Engineer: What surface does this minibinder cover on its target, an acyl carrier protein from an unclassified Curtobacterium?
Target: MENENVPDRERVIAAITDALEETLGAPQENITEDTSLFNEIGLDSTGVFDVLMGVEASLGVEIDSEDLEMKDFSSIGTLADFLQKETEE
Starting binder: SLSLKQKAKIKMIKLQINFMKQLIDSIKKAKENPGDEELKEEVMQQARILENGRDKFIKFLKSPD

Folding the sequences together gives this model.
């Protein structure tokens, strides 16, 4: 009943990818779940916020930024893990 | 009541504070382990992430409405 509103991982990854491309203003090539958001993509702290806002809009969720840590943005997969856990509640 | 822009500013501020708290913790760990070059690199990376975003963050806070 409620689980129909919890996005599956494929949708979460797509939302992250779309938000990244919007934030950076360019398509991102060769992205996998292991892609590092800080070291490979080059996000800064404001870029992280922009990605977060884009993901919230795409998934229709509200994310509490006080629960976020830099480690949650270490890779696309790590961020997806966080988002799936946050939306389960 | 807060506007959408004001809510976004508060959310951004909370994120920056949370990241600064994590940087502080990393500095403490590096000081406790002075021979650990990996911890020093982690501190520098976290500081760089915050510094690189600083001007855009300030510009966003100063934006009207």

Analyst: Its two helices lie across a hydrophobic patch, including target V48, F49 and M70, rimmed by the acidic D44, E56 and E66. All structures and binding effects here come from computation, not measurement. Each step mutates the best design so far, the incumbent.

Engineer: Would you expect Q45N and I49L to help this binder engage the target?

Analyst: No, they should hinder engagement. On binder helix 2, Q45 hydrogen-bonds to target N39, which the shorter asparagine hardly reaches. Leucine keeps isoleucine's contacts with target F38 and D44, but trades packing against S45 for another hydrogen bond. Either mutation could be responsible, and neither is kept.

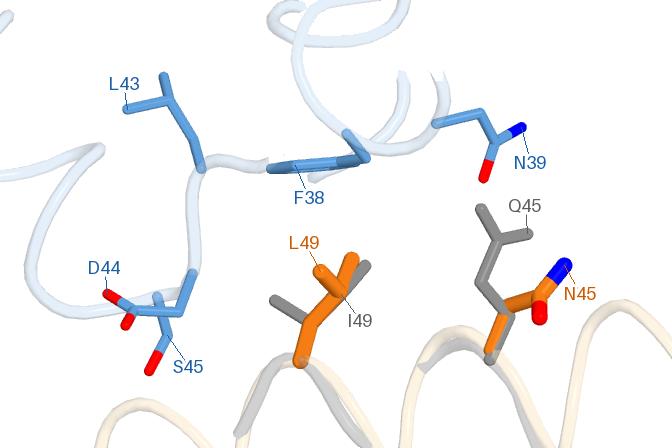
Q45N and I49L near target F38, N39, D44 and S45, with old side chains gray, new ones orange and target residues blue. Dashes in these pictures mark polar contacts in a single prediction; the text goes by what most predictions agree on, which may be fewer bonds.

Engineer: Should I expect M12Q and N18S to leave binding intact, or change it?

Analyst: Change it, for the better, by prediction. On helix 1, glutamine still rests against target F49 but gives up methionine's contact with T46. Serine preserves asparagine's hydrogen bond to the target L68 backbone. Binder I49 gains a hydrogen bond to target S45, while binder F60 leaves target F49. The contacts offer no clear cause, but both mutations enter the incumbent.

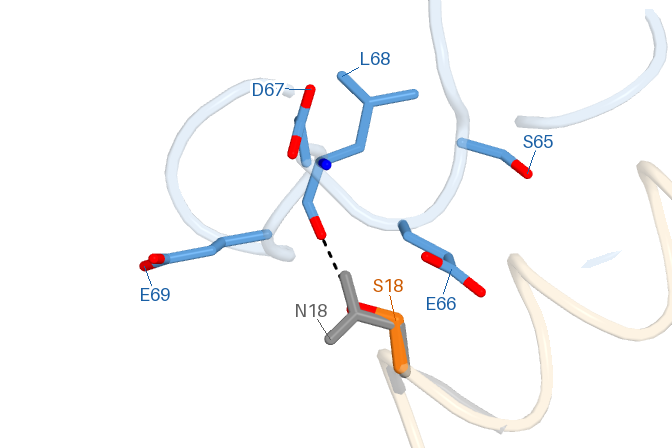
N18S beside the target stretch from S65 to E69.

Engineer: Which direction does affinity move with F19H and K56R?

Analyst: Sharply downward in the prediction, with no reliable bound arrangement. Binder F19 sits among target S45, V48, E69, M70 and F73, a largely greasy site that may suit polar histidine poorly. Arginine keeps the charge with which binder K56 pairs with target D44, but changes its shape. The incumbent stays.

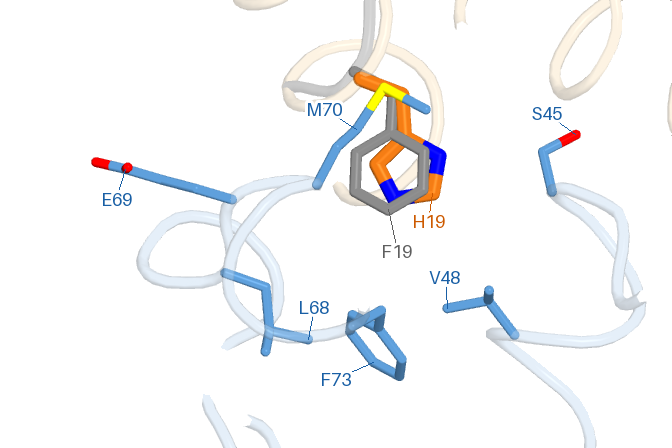
F19H with target S45, V48, M70 and F73.

Engineer: Evaluate the effect of Q22Y and R54F on affinity.

Analyst: Predicted affinity increases. Binder Q22 hydrogen-bonds to the backbone of target L68 and M70; tyrosine instead lies against M70 and K71, whose long side chains plausibly suit a ring. Binder L15 also reaches target F73, while binder L50 loses M70. Position 54 has no lasting target contact either way, though it could act indirectly. Both carry forward.

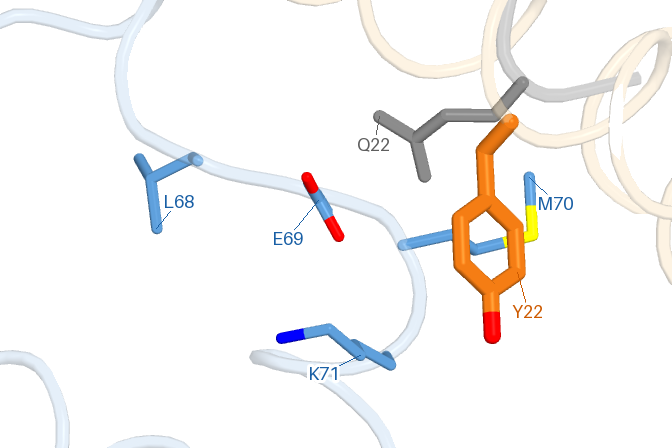
Q22Y with target L68, E69, M70 and K71.

Engineer: Help me understand how Q12L and M20T affect recognition of the target.

Analyst: Recognition is predicted to suffer badly. In the current incumbent, Q12 hydrogen-bonds to target T46 as well as touching F49. Leucine retains only the F49 contact. Position 20 stays off the interface, but threonine is a poorer helix former than methionine and may share the blame. Both are dropped.

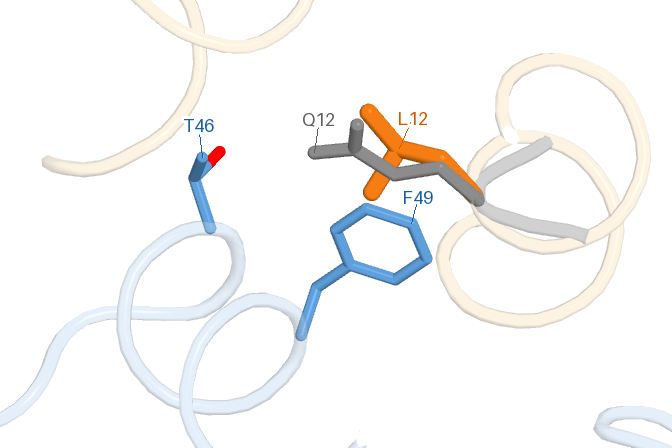
Q12L with target T46 and F49.

Engineer: So if I introduce I49L and K56Y, does binding go down?

Analyst: Yes, predicted binding drops steeply, and no trustworthy placement emerges. Binder I49 nestles against target F38, D44, S45 and M70, where leucine's different branching may fit less well. Tyrosine cannot replace the salt bridge from binder K56 to target D44. The incumbent stands.

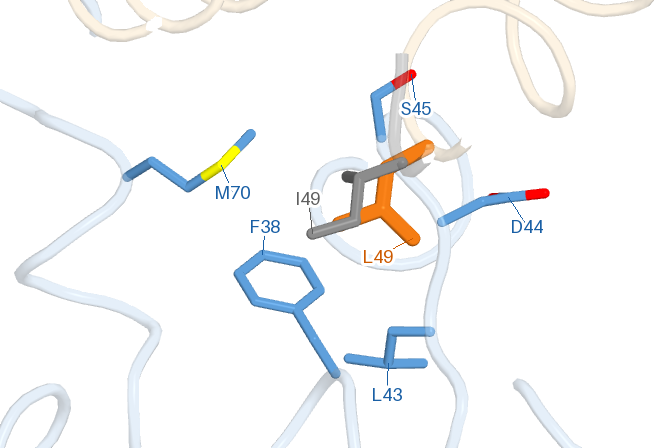
I49L with target F38, D44, S45 and M70.

Engineer: Would you expect Q12M and Y22Q to help engagement?

Analyst: No, these reversions should hinder it. Methionine touches target T46 without glutamine's hydrogen bond. Q22 recovers its bonds to the target backbone but lacks the ring's packing against M70 and K71. Binder L15 also loses target F73, and binder L50 replaces I49 against M70. Neither reversion is kept.

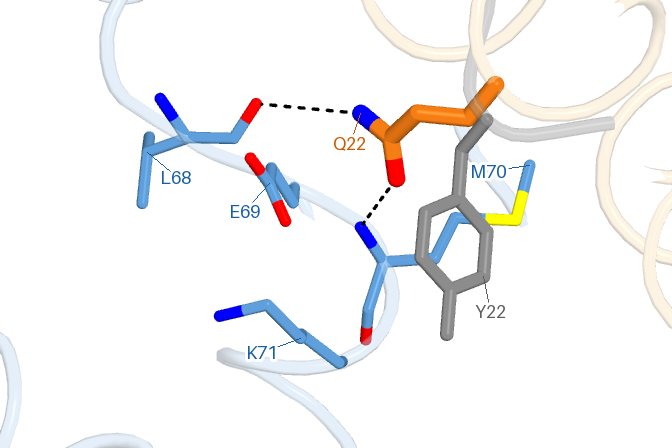
Y22Q with target L68, E69, M70 and K71.

Engineer: Should I expect Y22R and L50A to leave binding intact, or change it?

Analyst: Change it, much for the worse, with the predicted placement left uncertain. Arginine replaces the ring beside target M70 and K71 and might repel that lysine. Binder L50 only grazes the target, but alanine could remove support between the binder's helices. Both are discarded.

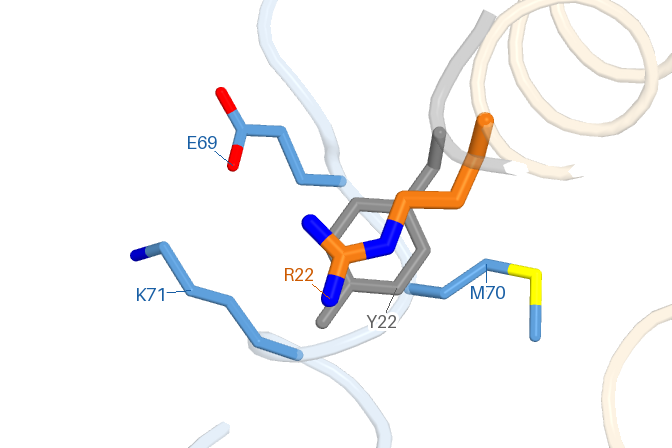
Y22R with target E69, M70 and K71.

Engineer: Which way does affinity move with Q12Y and L15V?

Analyst: Far downward, by prediction. Tyrosine keeps the hydrogen bond to target T46 and the F49 contact. Binder L15 lies among target F49, S65, L68 and F73, whereas valine only brushes F49 and L68, suggesting it is too short. Binder K11 also loses its bond to target S65. The incumbent is unchanged.

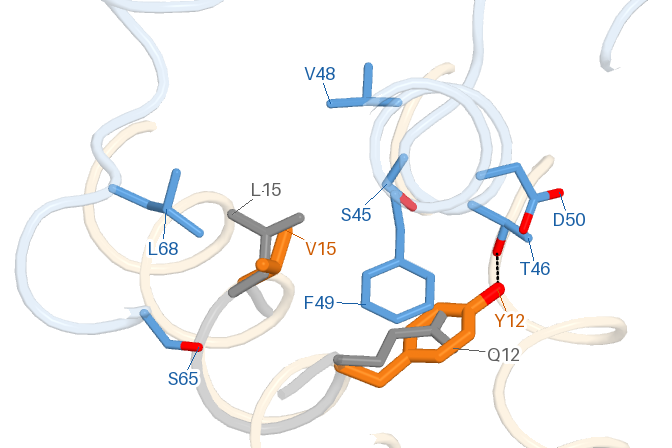
Q12Y and L15V with target T46, F49, S65 and L68.

Engineer: Evaluate the effect of K14M and I49L on affinity.

Analyst: Computed affinity decreases greatly. Methionine forfeits binder K14's salt bridge to target E66, and L49 misses target M70. Binder K11 and S18 also lose their bonds to target S65 and L68, so helix 1's hold on that stretch seems to loosen. Neither mutation stays.

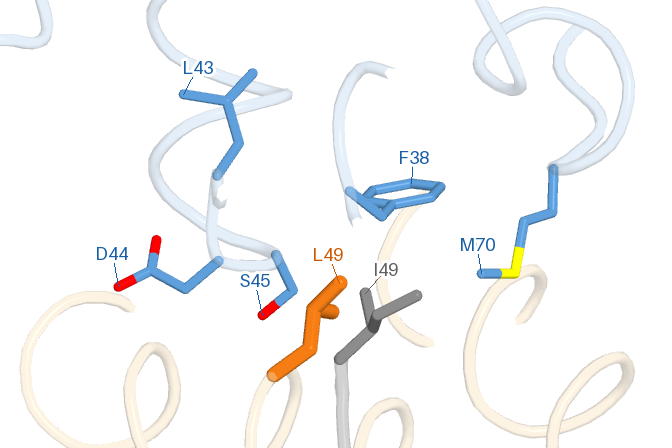
I49L beside target F38, D44, S45 and M70.

Engineer: What do A8L and Q16E do to recognition?

Analyst: Recognition is expected to improve. On helix 1, A8 merely skims target F49, while leucine reaches M53, plausibly extending the hydrophobic interface. Glutamate retains glutamine's hydrogen bond to target S45, although binder I49 loses one of its bonds to that serine. The credit cannot be divided, and both join the incumbent.

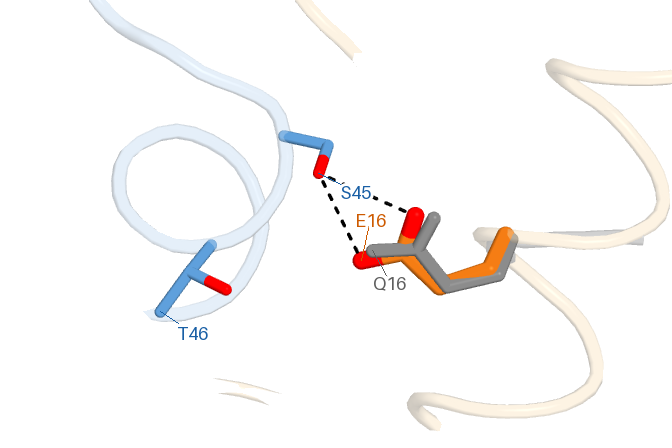
Q16E with target S45 and T46.

Engineer: If I introduce E16Y and K56V, does binding go down?

Analyst: Yes, it is predicted to drop heavily. Tyrosine loses the hydrogen bond to target S45, and valine touches target T46 but cannot pair with D44. Binder Q12 also loses its bond to T46. New contacts from binder I49 and L50 apparently do not compensate, so the incumbent remains.

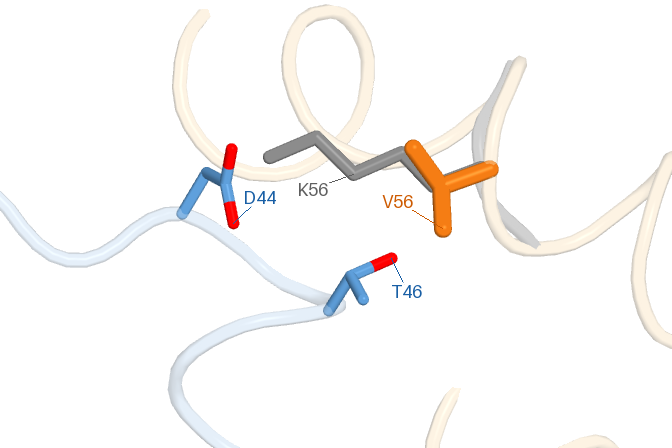
K56V with target D44 and T46.

Engineer: Would you expect I49M and F57Y to help engagement?

Analyst: No, they should hinder it. Methionine keeps isoleucine's partners, target F38, D44, S45 and M70, and either ring at 57 scarcely meets target T46. Binder Y22 slips off target K71, but otherwise the contacts explain little. Both are set aside.

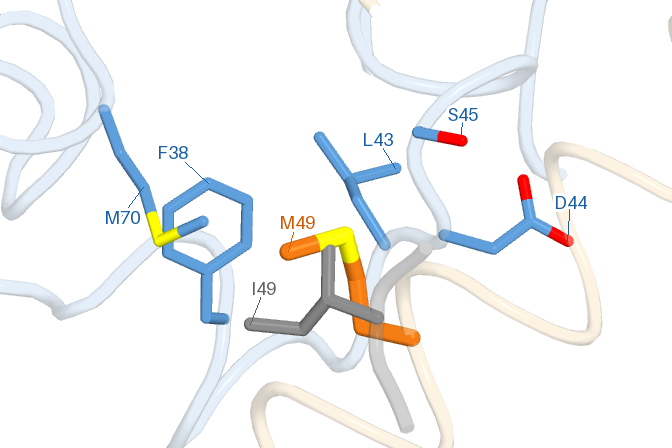
I49M with target F38, D44, S45 and M70.

Engineer: Should I expect Q12L and L15V to leave binding intact, or change it?

Analyst: Change it, greatly for the worse, the predictions say. L12 cannot hydrogen-bond to target T46, and V15 replaces firm packing against target F49 and L68 with glancing contacts. Binder K11 loses its bond to target S65, and binder S18 shifts from the L68 backbone to that of S65. The incumbent holds.

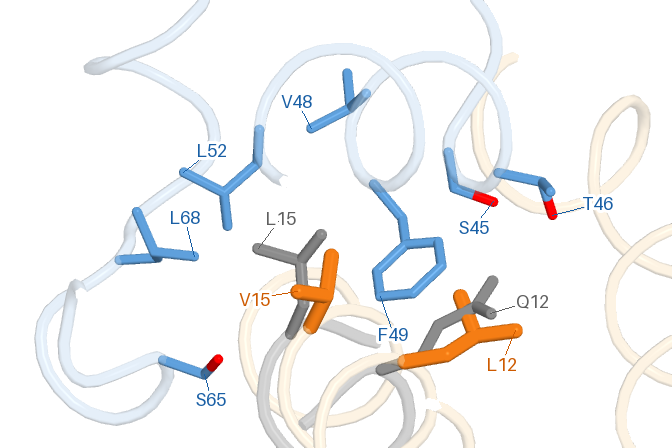
Q12L and L15V with target T46, F49, S65 and L68.

Engineer: Which direction does affinity move with I49K and G53K?

Analyst: Steeply downward by prediction, without a dependable bound structure. On helix 2, K49 brings charge to the site beside target F38 and M70. Binder G53 comes close enough for its backbone to hydrogen-bond to target T46, probably leaving little room for lysine. Neither is adopted.

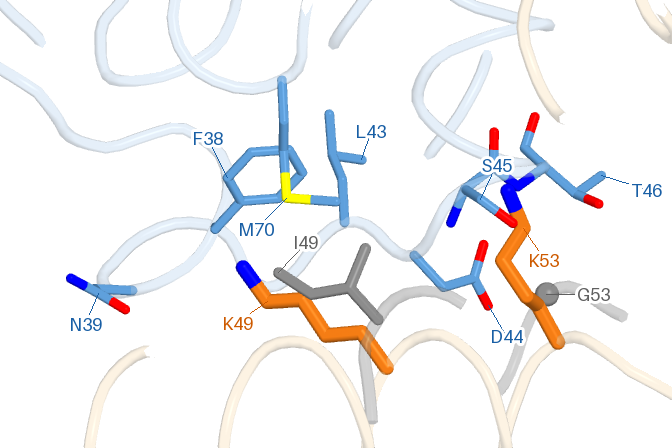
I49K and G53K laid onto the earlier design's pose, near target F38, D44, T46 and M70.

Engineer: Evaluate the effect of Q12M and S18N on affinity.

Analyst: Predicted affinity decreases. Methionine gives up the bond to target T46. Asparagine bonds to the target backbone at S65 and E66 as well as L68, and binder K14 forms a salt bridge with E66. Extra polar contacts evidently do not guarantee a gain, and the incumbent keeps Q12 and S18.

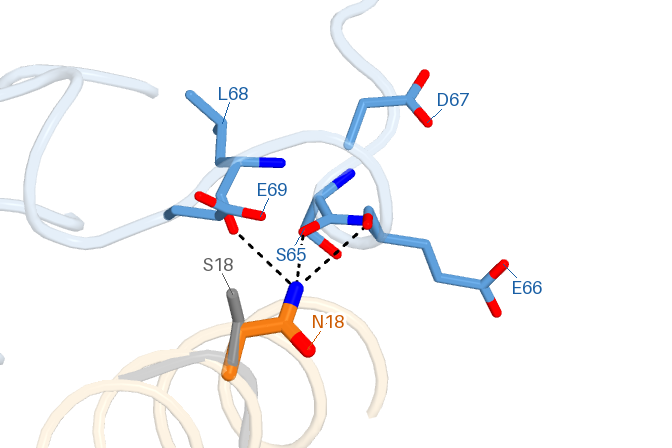
S18N with target S65, E66 and L68.

Engineer: How do Q12Y and K14R affect recognition?

Analyst: Modelled recognition suffers severely. Tyrosine retains the target T46 bond and F49 contact, and arginine adds a salt bridge to the existing contact with target E66, so the contacts do not explain this. Both designs with Y12 fare poorly, hinting that hydrogen bonding alone is insufficient there. The pair is rejected.

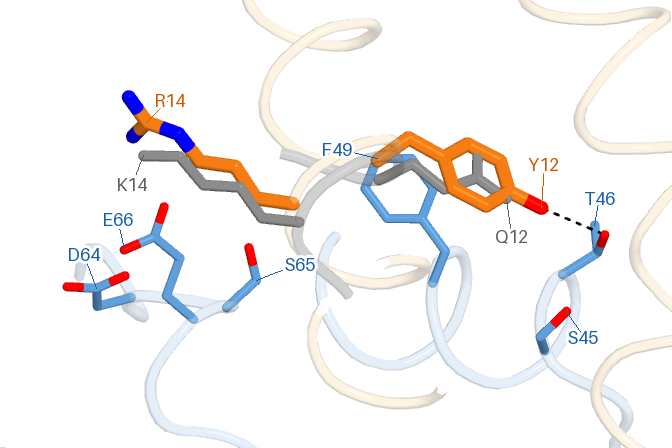
Q12Y and K14R with target T46, F49 and E66.

Engineer: So if I introduce F19W and N52K, does binding go down?

Analyst: Yes, predicted binding falls a long way. Tryptophan reaches target F38 but loses E69 and F73, and binder L15 loses target L68, as though the larger ring disturbs the fit. On helix 2, K52 touches target D44 as asparagine does, without forming a salt bridge. The incumbent survives.

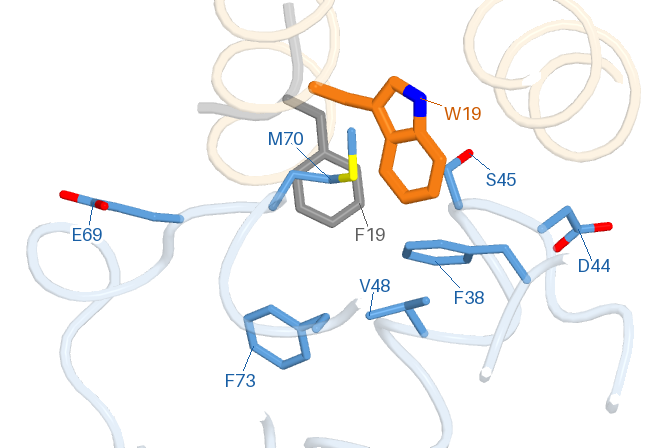
F19W with target F38, V48, M70 and F73.

Engineer: Which design comes out best overall?

Analyst: The one carrying A8L, M12Q, Q16E, N18S, Q22Y and R54F. It is predicted to bind far better than the start, with a confidently modelled interface.
Final binder: SLSLKQKLKIKQIKLEISFMKYLIDSIKKAKENPGDEELKEEVMQQARILENGFDKFIKFLKSPD

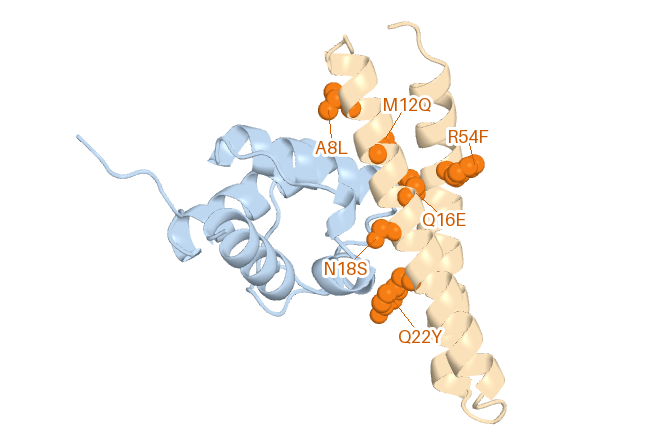
The final complex, target pale blue and binder pale orange, with side chains that differ from the start as orange spheres.

Engineer: What does this target want from a binder?

Analyst: Mutations come in pairs, so individual preferences are inferences. The predictions favor closely fitted hydrophobic side chains: binder L15 against target F49 and L68, F19 against V48, M70 and F73, and I49 against F38 and M70. Binder L8 and Y22 extend that surface to target M53 and K71.

Around it, they favor binder Q12, E16, S18 and Q45 hydrogen-bonding to target T46, S45, the L68 backbone and N39, respectively. Binder lysines at 11, 14 and 56 face target E56, E66 and D44, and glycine at 53 allows a close approach to T46.

They argue against shortening binder L15, swapping the ring at 19, reshaping or charging I49, crowding G53, replacing K56, or putting hydrophobic or aromatic side chains at 12.